The target is an SH3 domain-containing protein from Nonomuraea.

Target sequence: MKTFQTLAAAAVITAAAFAGAPAANAATTSELGCPRPRVANVDTGYVTMVGSFNLKAGPYAGGRCAVITRLAKGTVLYVHCWVLNSYRTPWAYARVKGTGTHGWMSVDNVRYGKNLNFLKCPGSEL

Starting nanobody, numbered sequentially along its chain: QVQLVETGGGLVQPGGSLRLSCTASGFTDGGLYMTWYRQAPGKQRELVAVIMNSGSSTNYTDSVRGRFTISRDNTKNMVYLQMNSLKPEDTAVYYCNVQRSDSWGQGTQVTVSS

Predicted complex (target, then binder):
Amino acid sequence: MKTFQTLAAAAVITAAAFAGAPAANAATTSELGCPRPRVANVDTGYVTMVGSFNLKAGPYAGGRCAVITRLAKGTVLYVHCWVLNSYRTPWAYARVKGTGTHGWMSVDNVRYGKNLNFLKCPGSEL
Amino acid sequence: QVQLVETGGGLVQPGGSLRLSCTASGFTDGGLYMTWYRQAPGKQRELVAVIMNSGSSTNYTDSVRGRFTISRDNTKNMVYLQMNSLKPEDTAVYYCNVQRSDSWGQGTQVTVSS
Repeated sequence: MKTFQTLAAAAVITAAAFAGAPAANAATTSELGCPRPRVANVDTGYVTMVGSFNLKAGPYAGGRCAVITRLAKGTVLYVHCWVLNSYRTPWAYARVKGTGTHGWMSVDNVRYGKNLNFLKCPGSEL
Repeated sequence: QVQLVETGGGLVQPGGSLRLSCTASGFTDGGLYMTWYRQAPGKQRELVAVIMNSGSSTNYTDSVRGRFTISRDNTKNMVYLQMNSLKPEDTAVYYCNVQRSDSWGQGTQVTVSS
């Protein structure tokens, strides 16, 4: 019975599937690392999550930077400072309201609240 | 040195419209994002709108969303703020900025009064 060949084909973890996983994205992304600019609490404003997105350990999407936690729509973040990452996309370093949890959020994932000044993080030489 | 010149303010009745313009010069990074702020008497300056370099991403404070539109002309280093359905609480001096430089223009006064 050749059911294992079907399982091996169903084990679509063939070289093609592995080539997709190891060659295209994961290795390249992990080689770049997760830069963590110096931060400071210099902005006085807040933003609000427009959907459910991951709070990140650094100002990059995807697997390059670890997920700290997933934030729900409507979560308020107190903004500390901003950077432009190496792809020229803006990210905020912020504290989750009602917690001591800090992290990075893409500005594409938030609505702007009051008292934002877009003040740069000290280590924002991007 | 970044230099910013705001124009287009004026006196308008509630429900009216104004279009603000900002000329920015003296920056070398191509102005990756440009912003509008406003400051009413006795209040802190607040962010109104932001636009990214290509115009592909915009954001607004909640009090103006749906009424104000930010746009830019990269060939002229201009940024605009179209303000519709104006309300008395929109009364303020309006300032633009490029990448939150430490330089500010004189601003342009917007007064919404019946």

All structures and binding outcomes here were computed, and none was measured.

## Round 1: position 33

The modeled complex suggests that swapping Y to T at position 33, in CDR1, loosened binding. The tyrosine had rested against the target's F118, and the variant could not be placed reliably. Threonine may have been too short to replace that aromatic contact. The starting design remained the parent, the best design so far.

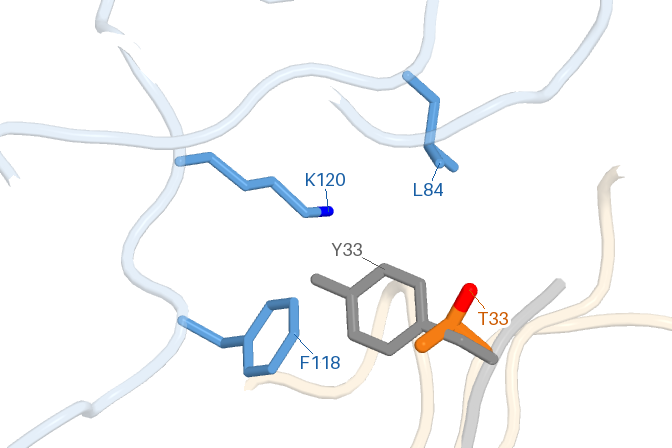
Y to T at position 33, overlaid on the parent's pose near L84, F118 and K120, with the old side chain gray, the new one orange and target residues blue. Dashes in these pictures mark polar contacts in a single prediction; only those that persist from model to model count as bonds in the text.

## Round 2: positions 99 and 102

With Q to N at position 99 and D to P at position 102, both in CDR3, predicted binding deteriorated. Q99 had only grazed the target's L84 and K120, and D102 had no steady partner. No dependable pose emerged. Proline may have constrained the loop, but neither swap could be blamed individually, and both were dropped.

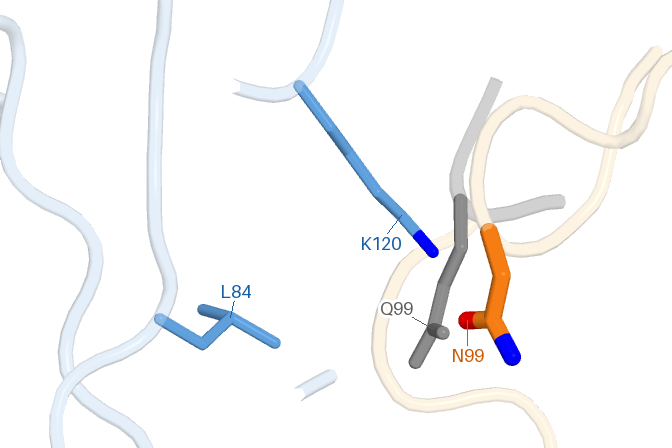
Q to N at position 99, with the target's L84 and K120.

## Round 3: position 57

Predicted affinity after swapping S to L at position 57, in CDR2, stood below the parent's. The serine had hydrogen-bonded to the target's D108, which leucine's side chain cannot do. The variant's pose was uncertain, but a hydrocarbon plausibly made a poor neighbor for that carboxylate. Serine stayed.

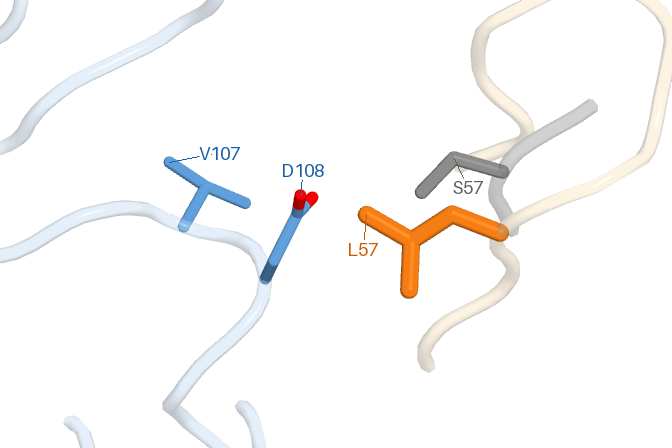
S to L at position 57, with the target's V107 and D108.

## Round 4: position 50

The variant with V to F at position 50, in CDR2, was predicted to bind worse. Valine had nestled against the target's Y112 and F118. With phenylalanine the model found no convincing arrangement, perhaps because that space could not take another ring. The parent was kept.

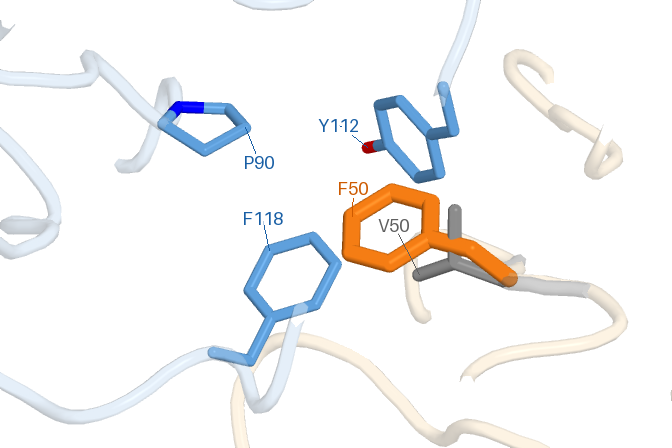
V to F at position 50, overlaid on the parent's pose near the target's P90, Y112 and F118.

## Round 5: positions 50 and 100

Carrying V to Y at position 50 and R to N at position 100, the binder engaged the modeled target less strongly than the parent did. Its placement was again unreliable. Tyrosine may have crowded position 50, while asparagine shortened a CDR3 residue that had touched the target's F118 and L119 and hydrogen-bonded to the N117 backbone. Either could have mattered, and neither was kept.

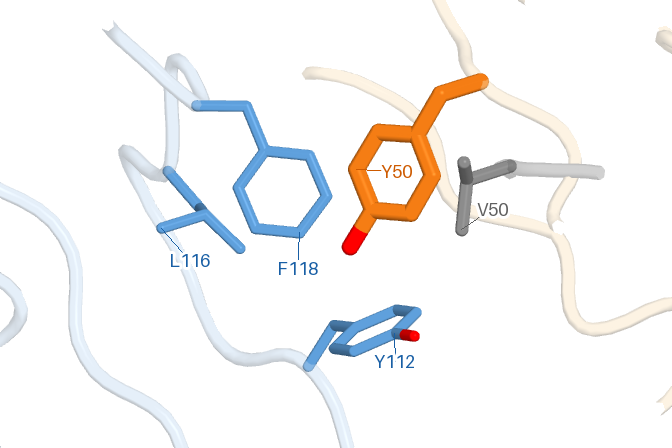
V to Y at position 50, with the target's Y112, L116 and F118.

## Round 6: position 52

In this model, M to K at position 52, in CDR2, appeared to leave the binder far better at binding. Methionine had leaned on the target's P90, whereas lysine formed a salt bridge with its D108.

The pose also shifted. The binder's framework residues L47 and D62 gained backbone-to-backbone hydrogen bonds with the target's L116 and G113 respectively, and D62 also bonded to the target's Y46. The binder's L32 left L84, and its Y37 lost a bond to the N117 backbone. The charge pair and the reseated framework probably both helped. This variant became the parent.

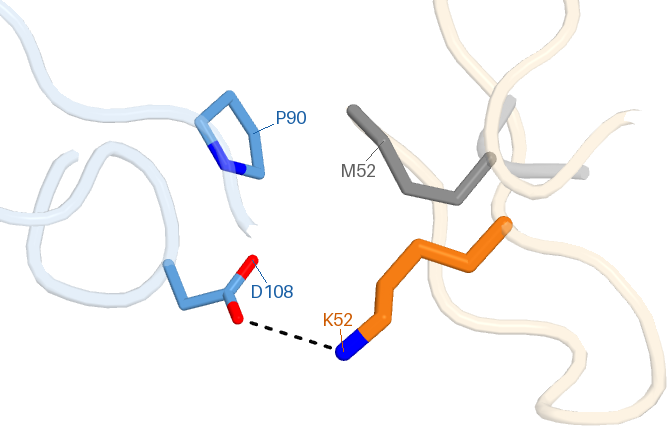
M to K at position 52, with the target's P90 and D108.

## Round 7: positions 31, 100 and 101

Swapping G to Y at position 31, R to M at position 100 and S to T at position 101 tightened binding in the modeled complex. In CDR1, Y31 found no lasting partner, and in CDR3, T101 merely brushed the target's K120.

M100 gave up arginine's hydrogen bond to the target's F118 backbone, but kept the contacts with W82 and F118 and its own backbone bond to K120. It also settled against L84 and K120, a largely nonpolar surface that should suit methionine. Meanwhile, the binder's Y33 reached V107 and hydrogen-bonded to D108, and its Q99 bonded to the R88 backbone. This round could not apportion the credit, and all three swaps were carried forward.

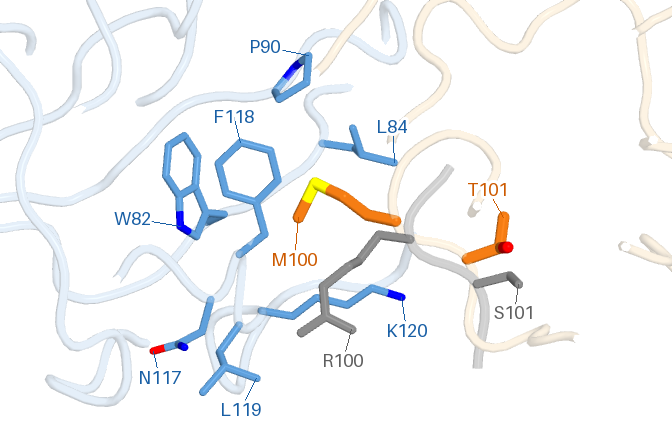
R to M at position 100 and S to T at position 101, with target residues including W82, L84, F118 and K120.

## Round 8: positions 30, 33 and 59

With G to H at position 30, Y to F at position 33 and N to Q at position 59, predicted binding deteriorated sharply. H30 lost glycine's faint contact with the target's R88. F33, lacking a hydroxyl, lost the bond to D108 and traded V107 for L84 while staying on P90. In CDR2, Q59 bonded to the target's backbone at V107 and V110 instead of V110 and Y112. The binder's R45 and Q99 also lost hydrogen bonds. With several possible causes of the decline, all three swaps were discarded.

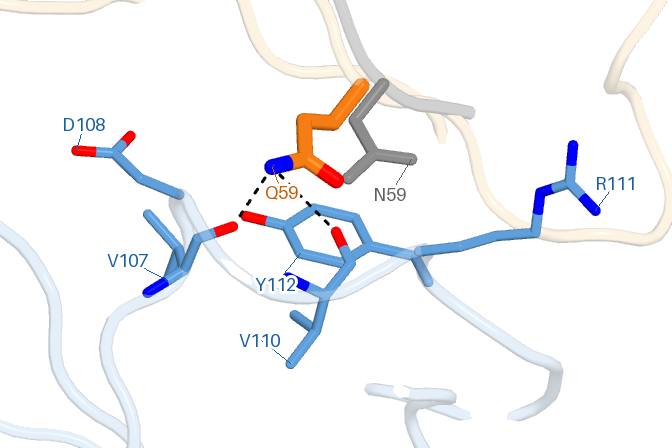
N to Q at position 59, with the target's V107, D108, V110, R111 and Y112.

## Round 9: positions 30, 59 and 102

Computed affinity after G to S at position 30, N to R at position 59 and D to N at position 102 stood far below the parent's. No trustworthy pose was obtained. In the parent, D102 had formed a salt bridge with the target's K120, which neutral asparagine could not preserve. Arginine may also have been too long for N59's place along the target's backbone. The parent stood.

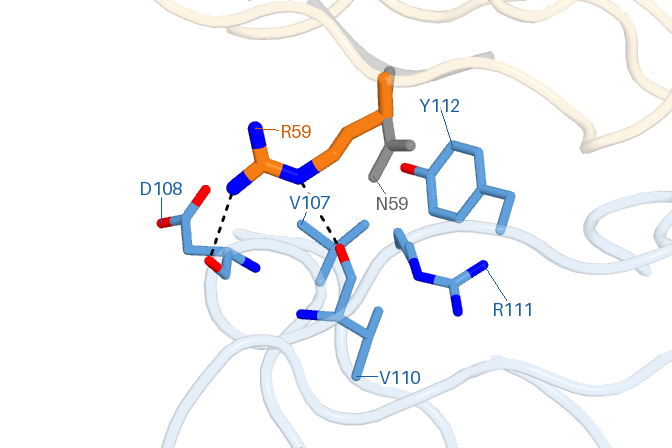
N to R at position 59, with the target's V107, D108, V110, R111 and Y112.

## Round 10: position 100

The variant reverting M to R at position 100 was predicted to bind worse. Arginine still touched the target's W82 and L84 and kept the backbone bond to K120, but no longer lay against F118 or K120. The binder's Y33 also left V107, and its Q99 let go of L84 and R88. This isolated reversal indicated that methionine had contributed to the gain in round 7, and it was retained.

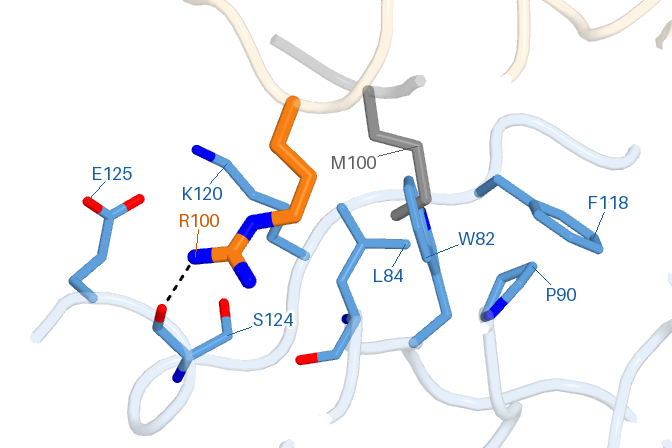
M to R at position 100, with target residues including W82, L84, F118 and K120.

## Round 11: positions 52, 54 and 100

Given K to M at position 52, S to N at position 54 and M to R at position 100, the binder engaged the modeled target far less strongly. It adopted a different pose, with M52 against the target's W82 and F118, R100 just reaching D108, and N54 grazing L116. Positions 52 and 100 had roughly exchanged partners, suggesting that the placement of charged and nonpolar side chains helped orient the binder. The variant was set aside.

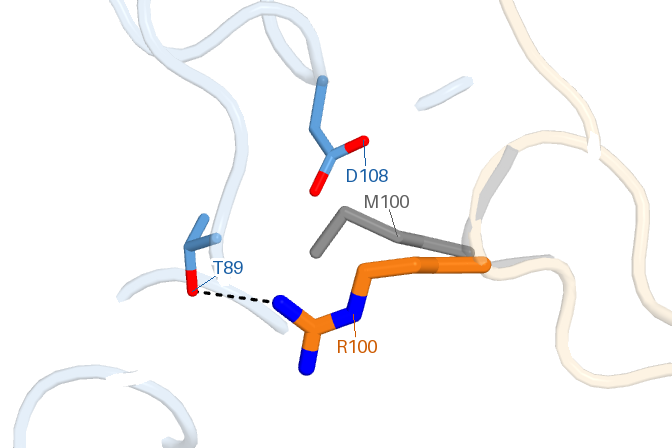
M to R at position 100, with the old binder overlaid on the new pose near the target's T89 and D108.

## Round 12: positions 54 and 56

In this model, S to D at position 54 and S to V at position 56 appeared to make the binder better at binding. Neither CDR2 position touched the target steadily before or after, and the binder's Q99 lost its contact with L84. The contacts did not explain the gain, although an effect on loop shape was possible. Both swaps entered the new parent.

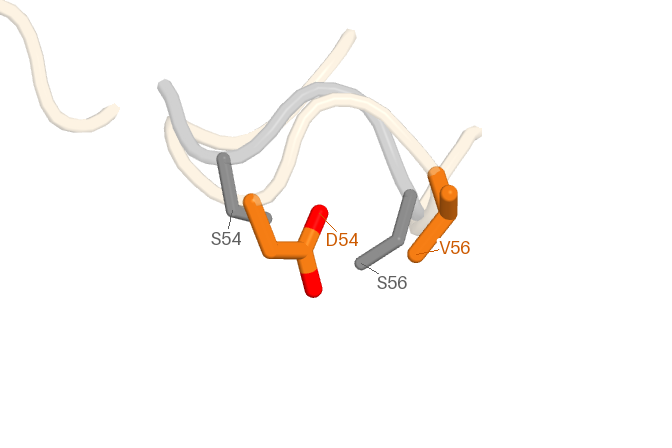
S to D at position 54 and S to V at position 56, with no target residue close enough to be drawn.

## Round 13: position 100

The modeled complex suggests that M to Q at position 100 weakened binding. Methionine had fitted among the target's W82, L84, P90, F118 and K120, while glutamine only skimmed W82, L84 and K120. The binder's Q44 gained a bond to N117 and its Q99 regained L84, but Y33, Y37 and R45 each lost a contact. Since the two side chains are similar in length, polarity was the likely problem. Methionine stayed.

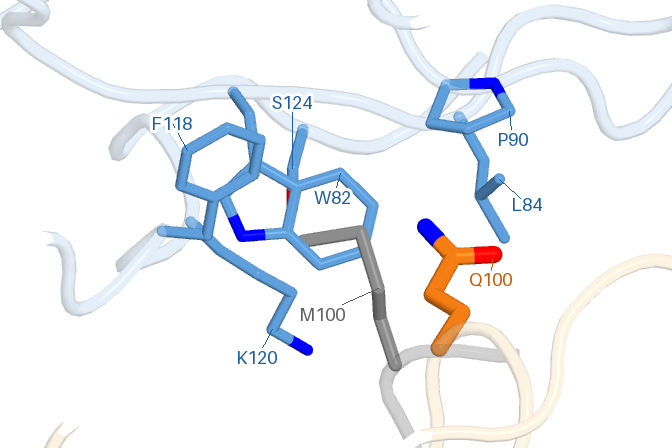
M to Q at position 100, with target residues including W82, L84, P90, F118 and K120.

## Round 14: positions 52 and 100

With K to M at position 52 and M to R at position 100, predicted binding deteriorated greatly. The pose changed as in round 11: M52 moved onto the target's W82 and F118, and R100 took over the salt bridge with D108. The swap at position 54 was therefore not needed for this rearrangement, and a bridge to D108 did not suffice on its own. The parent was retained.

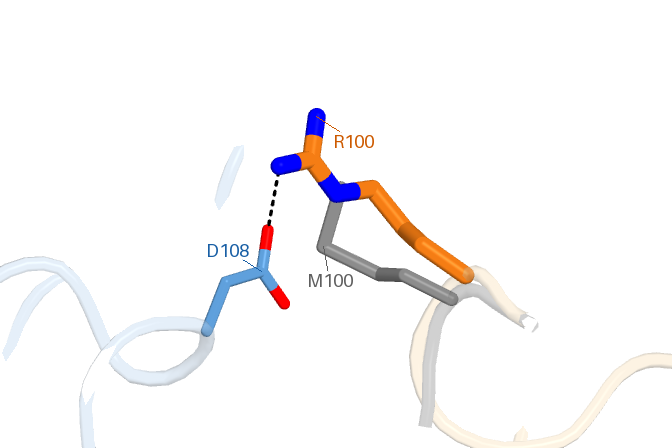
M to R at position 100, with the old binder overlaid on the new pose near the target's D108.

## Round 15: positions 33, 99 and 100

Expected affinity after Y to V at position 33, Q to F at position 99 and M to Y at position 100 stood far below the parent's. V33 held only the target's P90, losing T89, V107 and D108. F99 gave up the bond to the R88 backbone and occupied W82, L84, P90 and F118, leaving Y100 with just L84. The binder's Y37 and V50 gained contacts, but Y37 left F118 and D62 left G113. Covering the nonpolar patch from a neighboring position apparently did not offset the losses, and none of the swaps was kept.

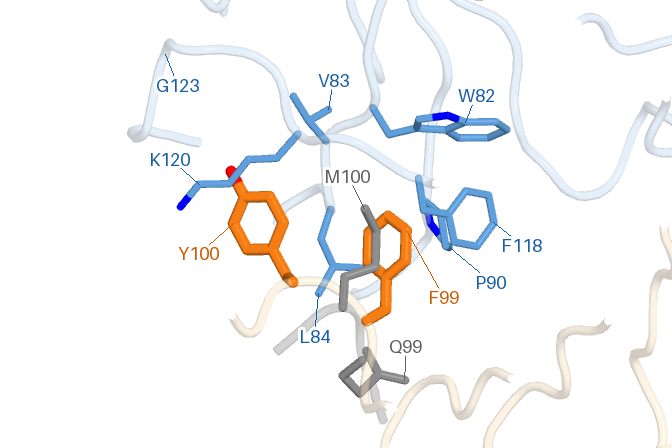
Q to F at position 99 and M to Y at position 100, with target residues including W82, L84, P90 and F118.

## Round 16: positions 27, 30 and 59

The variant with F to K at position 27, G to S at position 30 and N to R at position 59 was predicted to bind far worse. Position 27, in CDR1, still had no steady partner, while S30 gained hydrogen bonds to the target's R88. R59 bonded to the backbone at D108 and V110 instead of V110 and Y112, and the binder's D62 came away from G113 and K114. New hydrogen bonds were thus no guarantee of progress, and the parent remained.

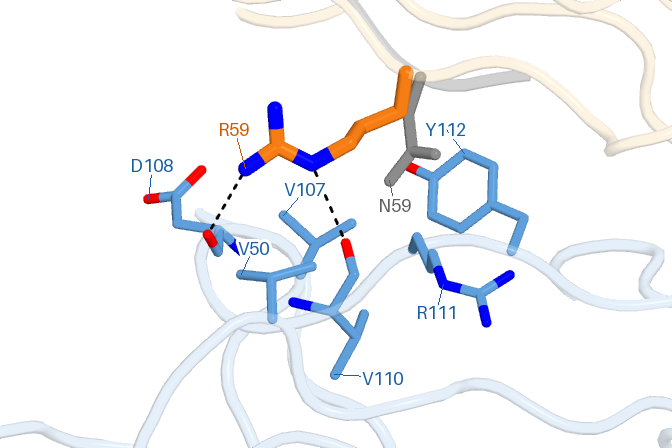
N to R at position 59, with target residues including D108, V110, R111 and Y112.

## Round 17: position 59

With N to Q at position 59 alone, the binder engaged the modeled target far less strongly than the parent did. Like asparagine, glutamine bonded to the target's backbone at V110 and Y112 and lay against Y112, so the contacts did not account for the drop. Its extra methylene may have strained a close fit, which could also have contributed in round 8. Asparagine was kept.

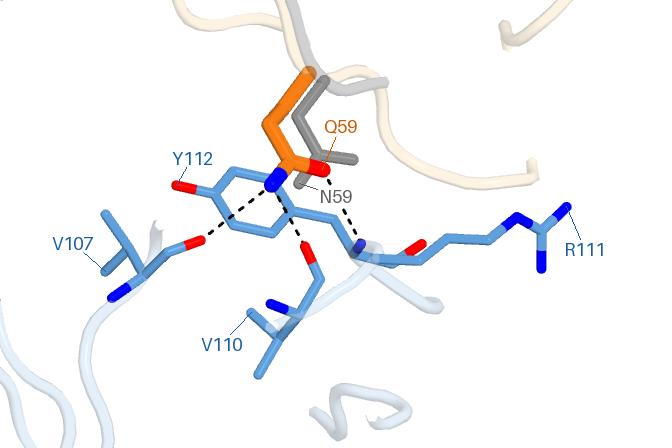
N to Q at position 59, with the target's V107, V110, R111 and Y112.

## Round 18: position 33

In this model, Y to S at position 33 appeared to leave the binder much worse at binding. Tyrosine had spanned the target's T89, P90 and V107 and hydrogen-bonded to D108, whereas serine held no steady contact. The binder's Q99 also lost its bond to R88, and M100 left P90. A hydroxyl seemed of little use without the ring's reach and surface, so tyrosine stayed.

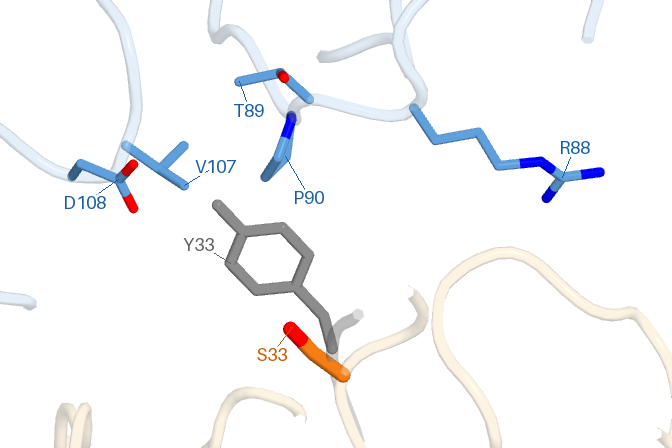
Y to S at position 33, with the target's R88, T89, P90, V107 and D108.

## Round 19: position 59

Swapping N to D at position 59 greatly loosened binding in the modeled complex. Aspartate touched the target's R111 and Y112 and kept the bond to the Y112 backbone, but lost the one to V110. The binder's L32 also left R88, and M100 lost its backbone bond to K120. Aspartate matches asparagine in size but lacks its hydrogen-donating amide, so this site seemed to need both the length and the chemistry. The swap was dropped.

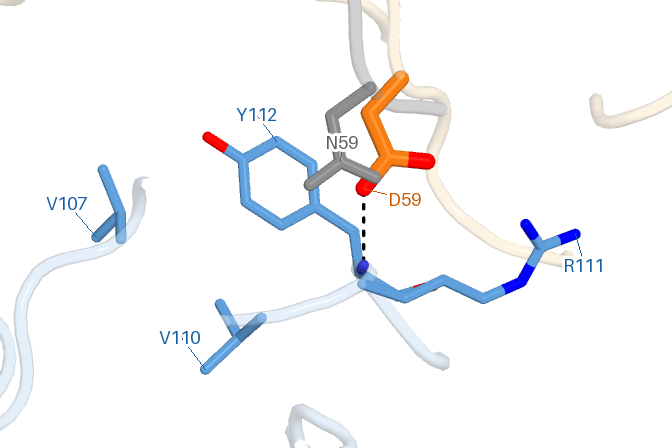
N to D at position 59, with the target's V107, V110, R111 and Y112.

## What the predictions favor

The best design was the parent established in round 12. It carried Y31, K52, D54, V56, M100 and T101, had a confidently modeled interface, and was predicted to bind far better than the start.

Final sequence: QVQLVETGGGLVQPGGSLRLSCTASGFTDGYLYMTWYRQAPGKQRELVAVIKNDGVSTNYTDSVRGRFTISRDNTKNMVYLQMNSLKPEDTAVYYCNVQMTDSWGQGTQVTVSS

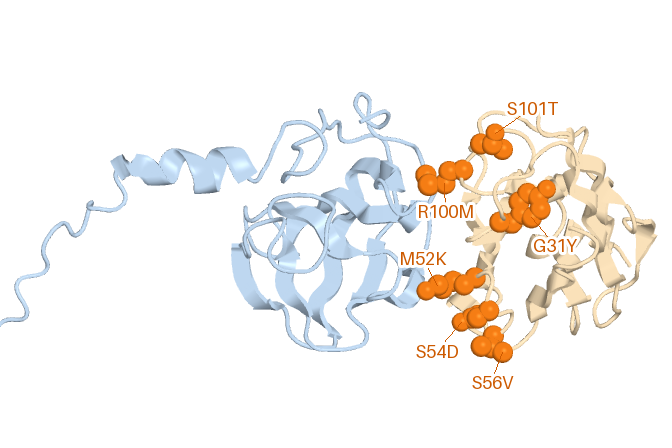
The final complex, with the target pale blue, the binder pale orange and side chains that differ from the start as orange spheres.

The predictions favor a positive charge at binder position 52, facing the target's D108, and a flexible nonpolar side chain at position 100, where methionine covered W82, L84, P90 and F118. They favor tyrosine at position 33, with its ring against T89, P90 and V107 and its hydroxyl toward D108. Position 59 called for asparagine's short amide along the V110 and Y112 backbone, and position 50 for a compact hydrophobic residue beside Y112.

Other binder residues supported this core, though none was tested alone. L47 lay against the target's Y112, L116 and F118, D62 paired with R111, and D102 paired with K120. The benefit of the swaps at positions 54 and 56 remained unexplained.

The predictions argue against shrinking position 33, putting a ring at 50 or leucine at 57, lengthening or charging 59, and placing a polar or charged side chain at 100. They especially disfavor exchanging the charged and nonpolar roles of positions 52 and 100.